Shaping a nanobody against a RelE/ParE family toxin

How does a binder cover a surface where oily side chains sit among charged ones? Burying nonpolar groups is favorable, but taking water away from a charge is costly unless a polar partner replaces it. A largely helical site on a type II toxin-antitoxin system RelE/ParE family toxin, from the Terrabacteria group, poses this problem.

The target sequence is: MLPKQSSIRYTPAAVDDLDEIFSYISKDNVEQAEKMLDKLDEKIRNIADFPNIGSVLSEDDYNLIQRGYRFIVVSPYLVFYRITLEGIIIYRILHGRRDYLRDLFEMN

The starting nanobody is: QLQLVESGGGLVQAGGSMRLSCAASGTVYLRYMGWHRQAPGKQRELVAKIEGGKISYDDSVKGRFTISRDNTKNTVYLQMNSLKVEDTAVYYCAAEIIVEPGVFYWGQGTQVTVSS

Modelled complex:
């Protein structure tokens, strides 16, 4: 019997990503940095209720789709996560840049 | 491991004021910070919280207590005005870190005693 998708975990890399986001924004406005982290938290927690809400990384990569890799947009950031039997794993939270695929796979 | 340290408690006469502080250790981002209290012989109850940037209060303290936060110090405050004997309790700080969903940390508590 598969457990319900009721938990969210962050990888160490994703935690570092949040710290970088907060540090970057707070240089100009601490209140805006707090609001961005609150927004990210809210959207990420919603994944537990709707795990398939995110987009797949590539429609042509059947292996990645089957392994549960997806992302959501919390502008201007992309939140990369994986659906597993134990729950949702947040792998990276990156600014929407053209090179994010390199950053994701260089982590592994 | 997050550590929470409450301070500011003590003895105060009814009608008086008192301010509690709760400092969180380390560089962490909090989804929840709140104050709970436990009077002798009673269960611990929520007093005030900041959750996802939204503030809420128990009905028994609305208009008398104000919760606030200083994120530069990772500290939450509870300003308690117009104190009543019924506010006598041990006050506990609780917190949840954004990256540890569902895991709550508690302080050791600080005694507030309101005398008539």
């Amino acid at each position: 019997m598969l457990p319900k998708q009721s938990s969210i975990r962050y990888t160490p890399a994703a935690v570092d990503d949040l710290d970088e986001i907060f540090s970057y924004i707070s240089k100009d406005n601490v209140e805006q940095a707090e609001k961005m982290l609150d927004k990210l938290d809210e959207k990420i927690r919603n994944i537990a209720d709707f795990p398939n809400i995110g987009s797949v990384l590539s429609e042509d990569d059947y292996n990645l789709i089957q392994r549960g890799y997806r992302f959501i947009v919390v502008s201007p950031y992309l939140v990369f996560y994986r659906i597993t039997l134990e729950g949702i794993i947040i792998y990276r939270i990156l600014h929407g840049r053209r090179d994010y695929l390199r950053d994701l796979f260089e982590m592994n | 491991q997050l550590q929470l340290v409450e301070s500011g408690g003590g003895l105060v006469q009814a009608g008086g004021s008192m301010r509690l502080s709760c400092a969180a250790s380390g560089t962490v981002y909090l989804r929840y910070m709140g104050w709970h209290r436990q009077a002798p012989g009673k269960q611990r109850e929520l007093v005030a919280k900041i959750e996802g940037g939204k503030i809420s209060y128990d009905d028994s303290v609305k208009g008398r207590f104000t919760i606030s936060r200083d994120n530069t110090k990772n500290t939450v405050y509870l300003q308690m005005n117009s104190l009543k004997v019924e506010d006598t309790a041990v006050y506990y700080c609780a917190a949840e870190i954004i990256v540890e969903p569902g895991v709550f940390y508690w302080g050791q508590g600080t005694q507030v005693t309101v005398s008539s």

Every structure and binding effect described here is computed, not measured. Residues are numbered sequentially along each chain, without an antibody numbering scheme. All substitutions are in the binder, and each round is built on and compared with the best design so far, called the reference.

1. What happens when R31D in CDR1 is paired with V99M in CDR3? Predicted binding is greatly reduced. In the reference, R31 forms a salt bridge with target D41, and V99 rests against target Y10 and V15. The variant has no reliable placement, and this round cannot apportion the blame.

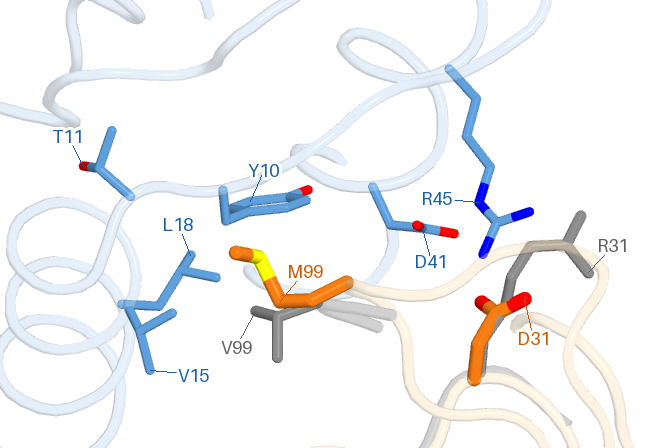
R31D and V99M are overlaid on the reference pose near target Y10, V15, D41 and R45, with old side chains gray, new ones orange and target residues blue. Each close-up shows one of several predicted models, with close polar atoms joined by dashes; only those that persist from model to model count as bonds in the text.

2. How do two tyrosines, G52Y in CDR2 and I98Y in CDR3, fare? They are expected to hurt badly. G52 only grazes target D38, while I98 lies against target L37 and D41. No convincing complex emerges, perhaps because one or both rings lack room.

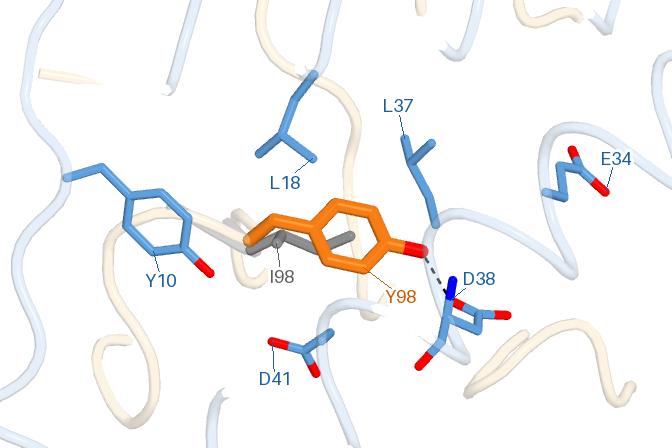
I98Y is shown with target residues including L37, D38 and D41.

3. What does the charge reversal R31E do? It is predicted to impair binding severely. R31 lies against both target D41 and R45, pairing with the first despite sharing the second's charge. Glutamate might suit R45, but the variant finds no dependable pose, suggesting that the D41 pairing matters more.

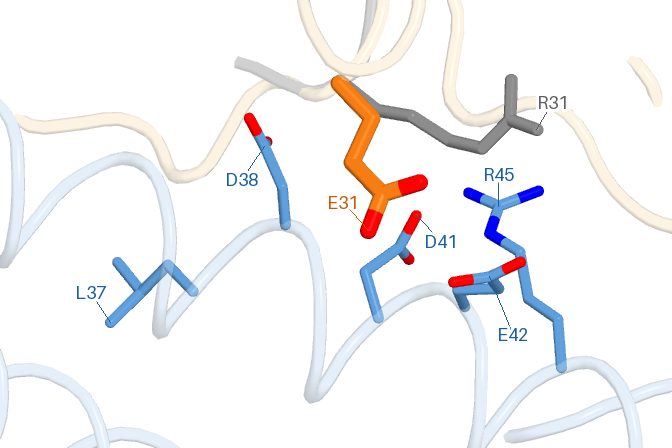
R31E is overlaid on the reference pose near target D38, D41, E42 and R45.

4. How does P101Q in CDR3 compare? This variant is predicted to bind more weakly. Proline contacts target I8 and Y10, both strand residues, whereas glutamine leaves them for target R45. A polar amide is probably a poor match for that nonpolar patch.

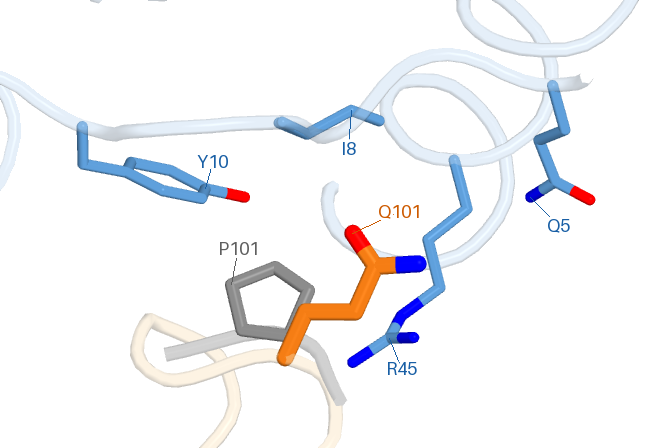
P101Q is shown with target Q5, I8, Y10 and R45.

5. What if two CDR1 residues trade places through Y29R and R31Y? The swap is predicted to destabilize the complex greatly. Y29 normally hydrogen-bonds to target D19 and leans on target F22 and L37, while R31 pairs with target D41. The loop's composition is unchanged, yet no clear pose remains, so where each group sits appears to matter.

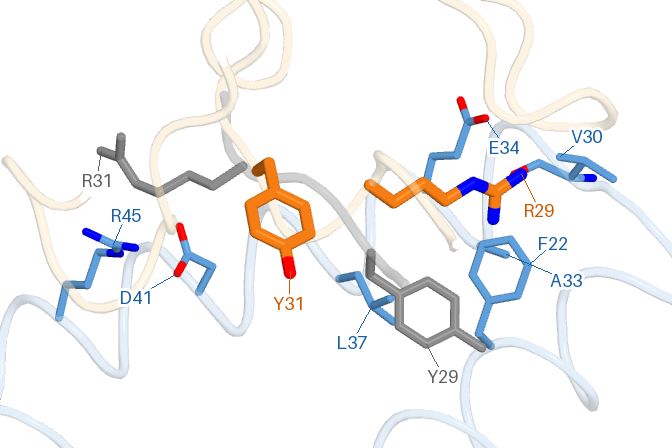
Y29R and R31Y are overlaid on the reference pose near target F22, L37, D41 and R45.

6. What follows from T27I with Y29N, both in CDR1? Predicted binding falls sharply. T27 only brushes target D19, whereas Y29 engages target D19, F22 and L37. Losing the aromatic ring is a plausible cause, but the variant cannot be placed reliably and neither change is isolated.

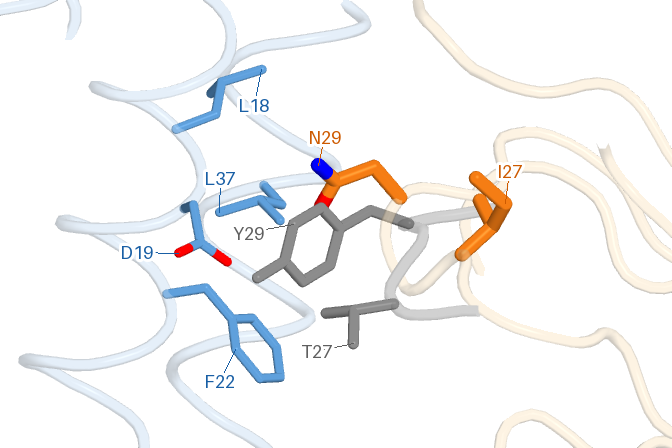
T27I and Y29N are overlaid on the reference pose near target L18, D19, F22 and L37.

7. How about G53K in CDR2 with E96D in CDR3? Together they are expected to hurt greatly. G53 lightly touches target D38, and E96 forms a salt bridge with target R45. Lysine might crowd its loop, or the shorter aspartate might fall short of its partner, but there is no trustworthy structure to decide.

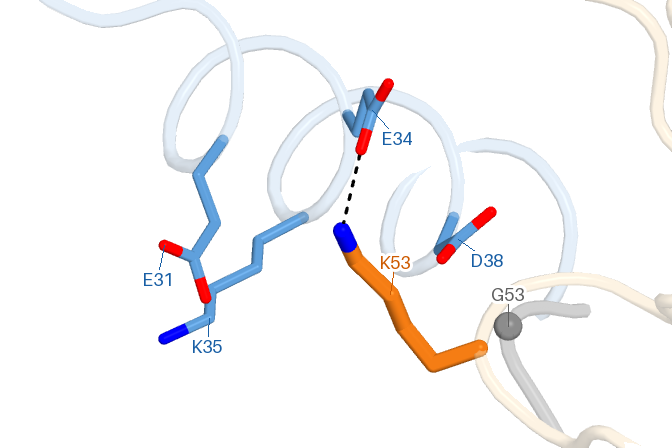
G53K is shown with target E31, E34, K35 and D38.

8. What does R31D do alone? It is predicted to weaken binding drastically, leaving no settled pose. An acid replaces the positive partner of target D41, probably turning attraction into repulsion. This could account for round 1 without any contribution from V99M.

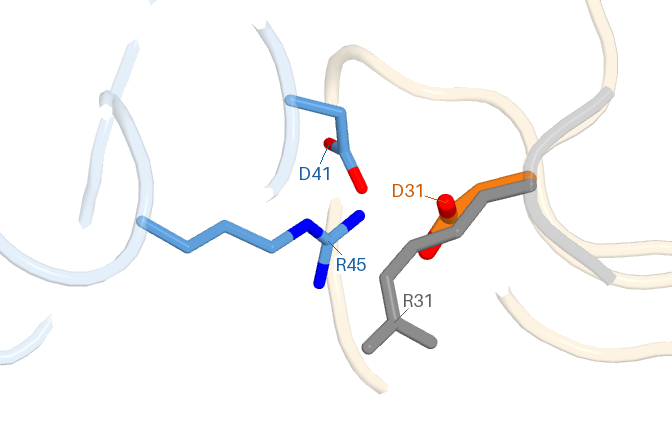
R31D is overlaid on the reference pose beside target D41 and R45.

9. And R31K, which keeps the positive charge? Predicted binding is again greatly reduced. Lysine could in principle pair with target D41, yet no credible complex results. Taken with the acidic variants, this suggests that the site needs arginine's reach and flat, hydrogen-bonding guanidinium group, beyond charge alone.

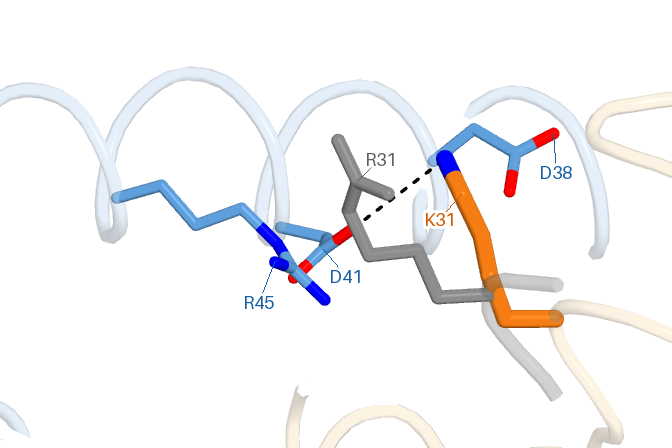
R31K is shown with target D38, D41 and R45.

10. What is the effect of I98V in CDR3? It is predicted to impair binding. Valine, one carbon smaller, keeps contact with target D41 but loses target L37, and binder P101 also loses its contact with target Y10. Isoleucine's extra length may help seat the whole loop.

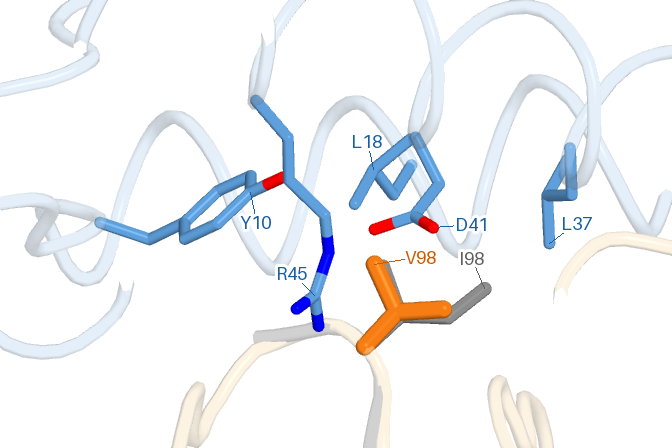
I98V is shown with target Y10, L18, L37, D41 and R45.

11. What comes of V28F in CDR1 with V99Y in CDR3? The pair is predicted to improve binding, and both enter the reference. Y99 retains target Y10 and V15 and also reaches target L18, although binder framework residue N71 loses its hydrogen bond and packing with target E34. Position 28 makes no steady target contact before or after. The tyrosine's broader surface is thus a likely explanation, but the two effects are not separated.

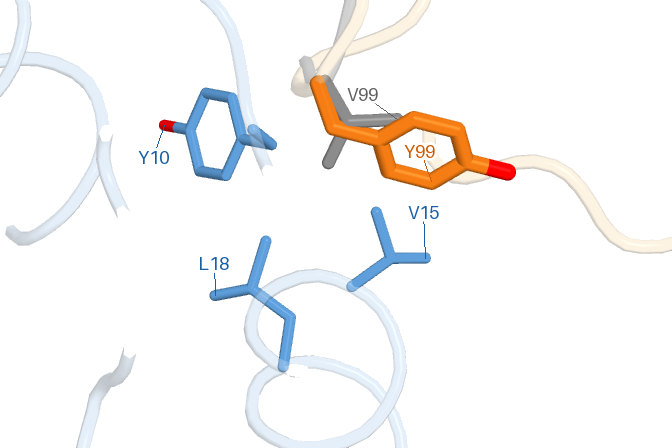
V99Y is shown with target Y10, V15 and L18.

12. What does an added methyl group, G52A, do in CDR2? It is predicted to stabilize the complex and is carried forward. Alanine itself only skims target D38 and now D41. Elsewhere, binder Y29 gains contact with target D38, and the backbone of binder G53 hydrogen-bonds to the same aspartate. The benefit may be indirect, with alanine steadying a flexible loop.

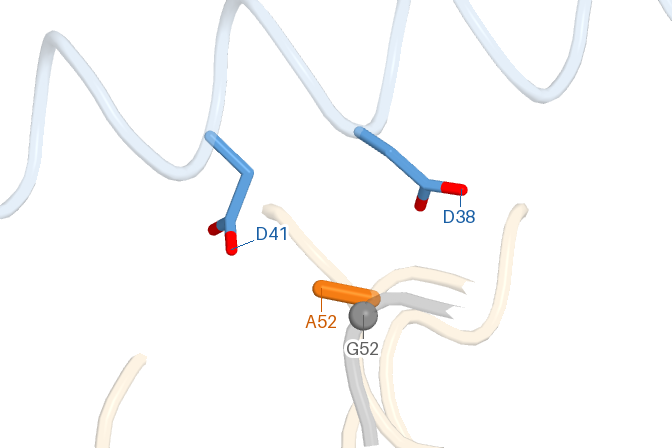
G52A is shown with target D38 and D41.

13. How does CDR3 respond to G102P? The variant is predicted to bind far more weakly, with no well-defined pose. G102 has no lasting target contact, so contacts do not explain this. Proline may forbid a backbone shape that glycine allows.

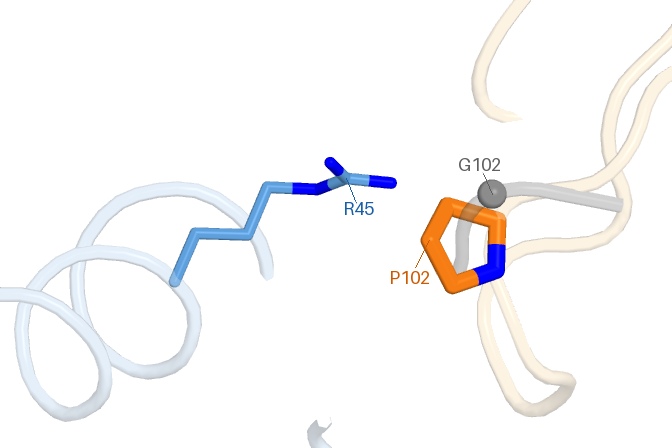
G102P is overlaid on the reference pose near target R45.

14. What happens with two new charges, G53R and Y99E? They are expected to hurt severely. In the current reference, G53's backbone bonds to target D38, and Y99 covers target Y10 and V15. The variant's placement is uncertain, but either a carboxylate on that nonpolar patch or a bulky replacement for glycine could be responsible.

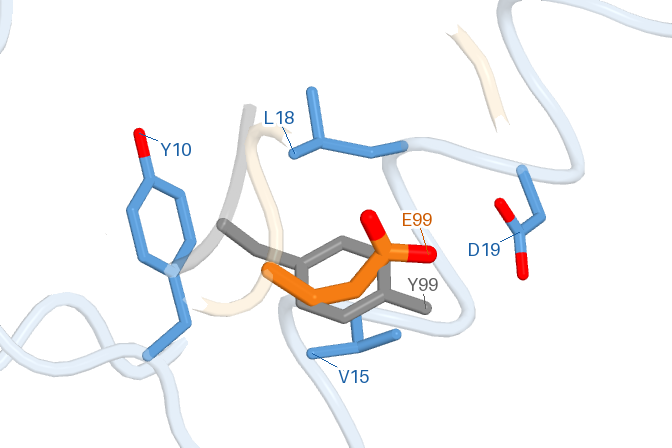
Y99E is overlaid on the reference pose near target Y10, V15, L18 and D19.

15. How do the nonaromatic replacements Y29L and Y99M compare? Predicted binding is much reduced. By now Y29 lies against target F22, E34, L37 and D38, hydrogen-bonding to D38 and the E34 backbone, while Y99 meets target Y10 and V15. Without both tyrosines no reliable pose is found, suggesting that hydrophobicity alone falls short at one or both positions.

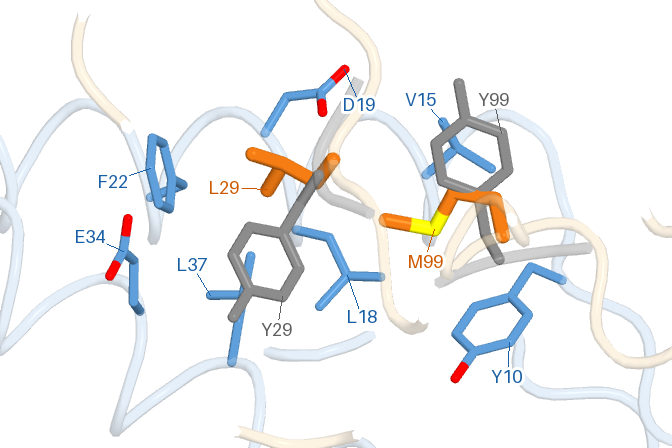
Y29L and Y99M are overlaid on the reference pose near target Y10, V15, F22, E34 and L37.

16. What does P101V change in CDR3? It is expected to help, and joins the reference. Valine keeps proline's contacts with target I8 and Y10 and adds target Q5 and R45. Glutamine also reached R45 but gave up the strand residues, so a compact nonpolar side chain seems the better fit.

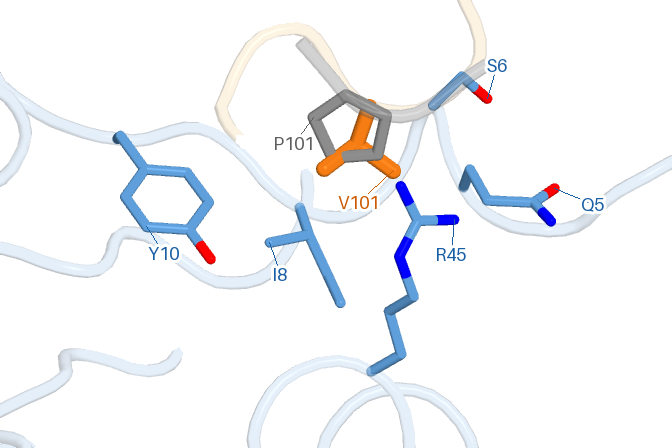
P101V is shown with target Q5, S6, I8, Y10 and R45.

17. What is the effect of E96S in CDR3? Predicted binding is reduced, so glutamate stays. The salt bridge to target R45 disappears, and serine makes no steady contact in its place, presumably because it is both short and uncharged.

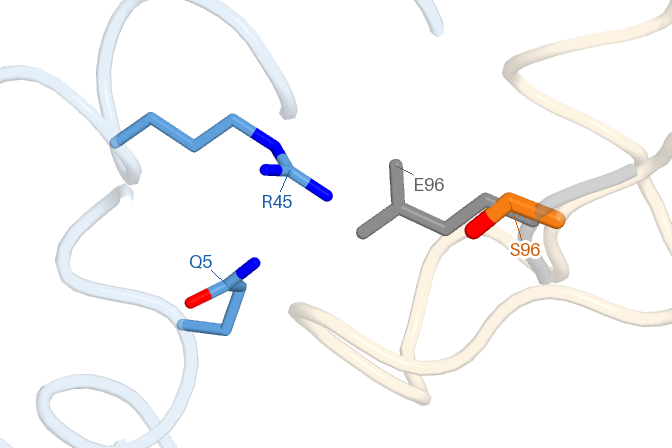
E96S is shown with target Q5 and R45.

The best design in the series carries V28F, G52A, V99Y and P101V, and is predicted to bind far more tightly than the start. Its sequence is: QLQLVESGGGLVQAGGSMRLSCAASGTFYLRYMGWHRQAPGKQRELVAKIEAGKISYDDSVKGRFTISRDNTKNTVYLQMNSLKVEDTAVYYCAAEIIYEVGVFYWGQGTQVTVSS

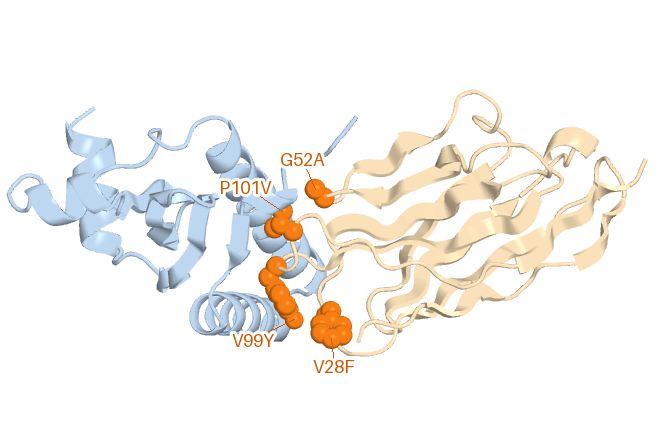
The whole final complex is shown with the target pale blue, the binder pale orange and side chains that differ from the start as orange spheres.

For this target, the predictions favor specific charge pairs set beside close nonpolar packing. Binder R31 pairs with target D41, and binder E96 with target R45. Binder Y29 offers a ring to target F22 and L37, along with hydrogen bonds to target D38 and the E34 backbone. In CDR3, the favored residues are isoleucine at 98 to reach target L37, tyrosine at 99 (introduced alongside F28) over target Y10, V15 and L18, and valine at 101 against target I8 and Y10. In CDR2, a small alanine at 52 suits the space beside target D38.

The predictions disfavor acids or even lysine at binder position 31, serine at 96, the shorter valine at 98, glutamine at 101 and proline at 102. Replacing either interface tyrosine or putting large side chains at 52 or 53 also looks risky, though that evidence comes only from paired substitutions.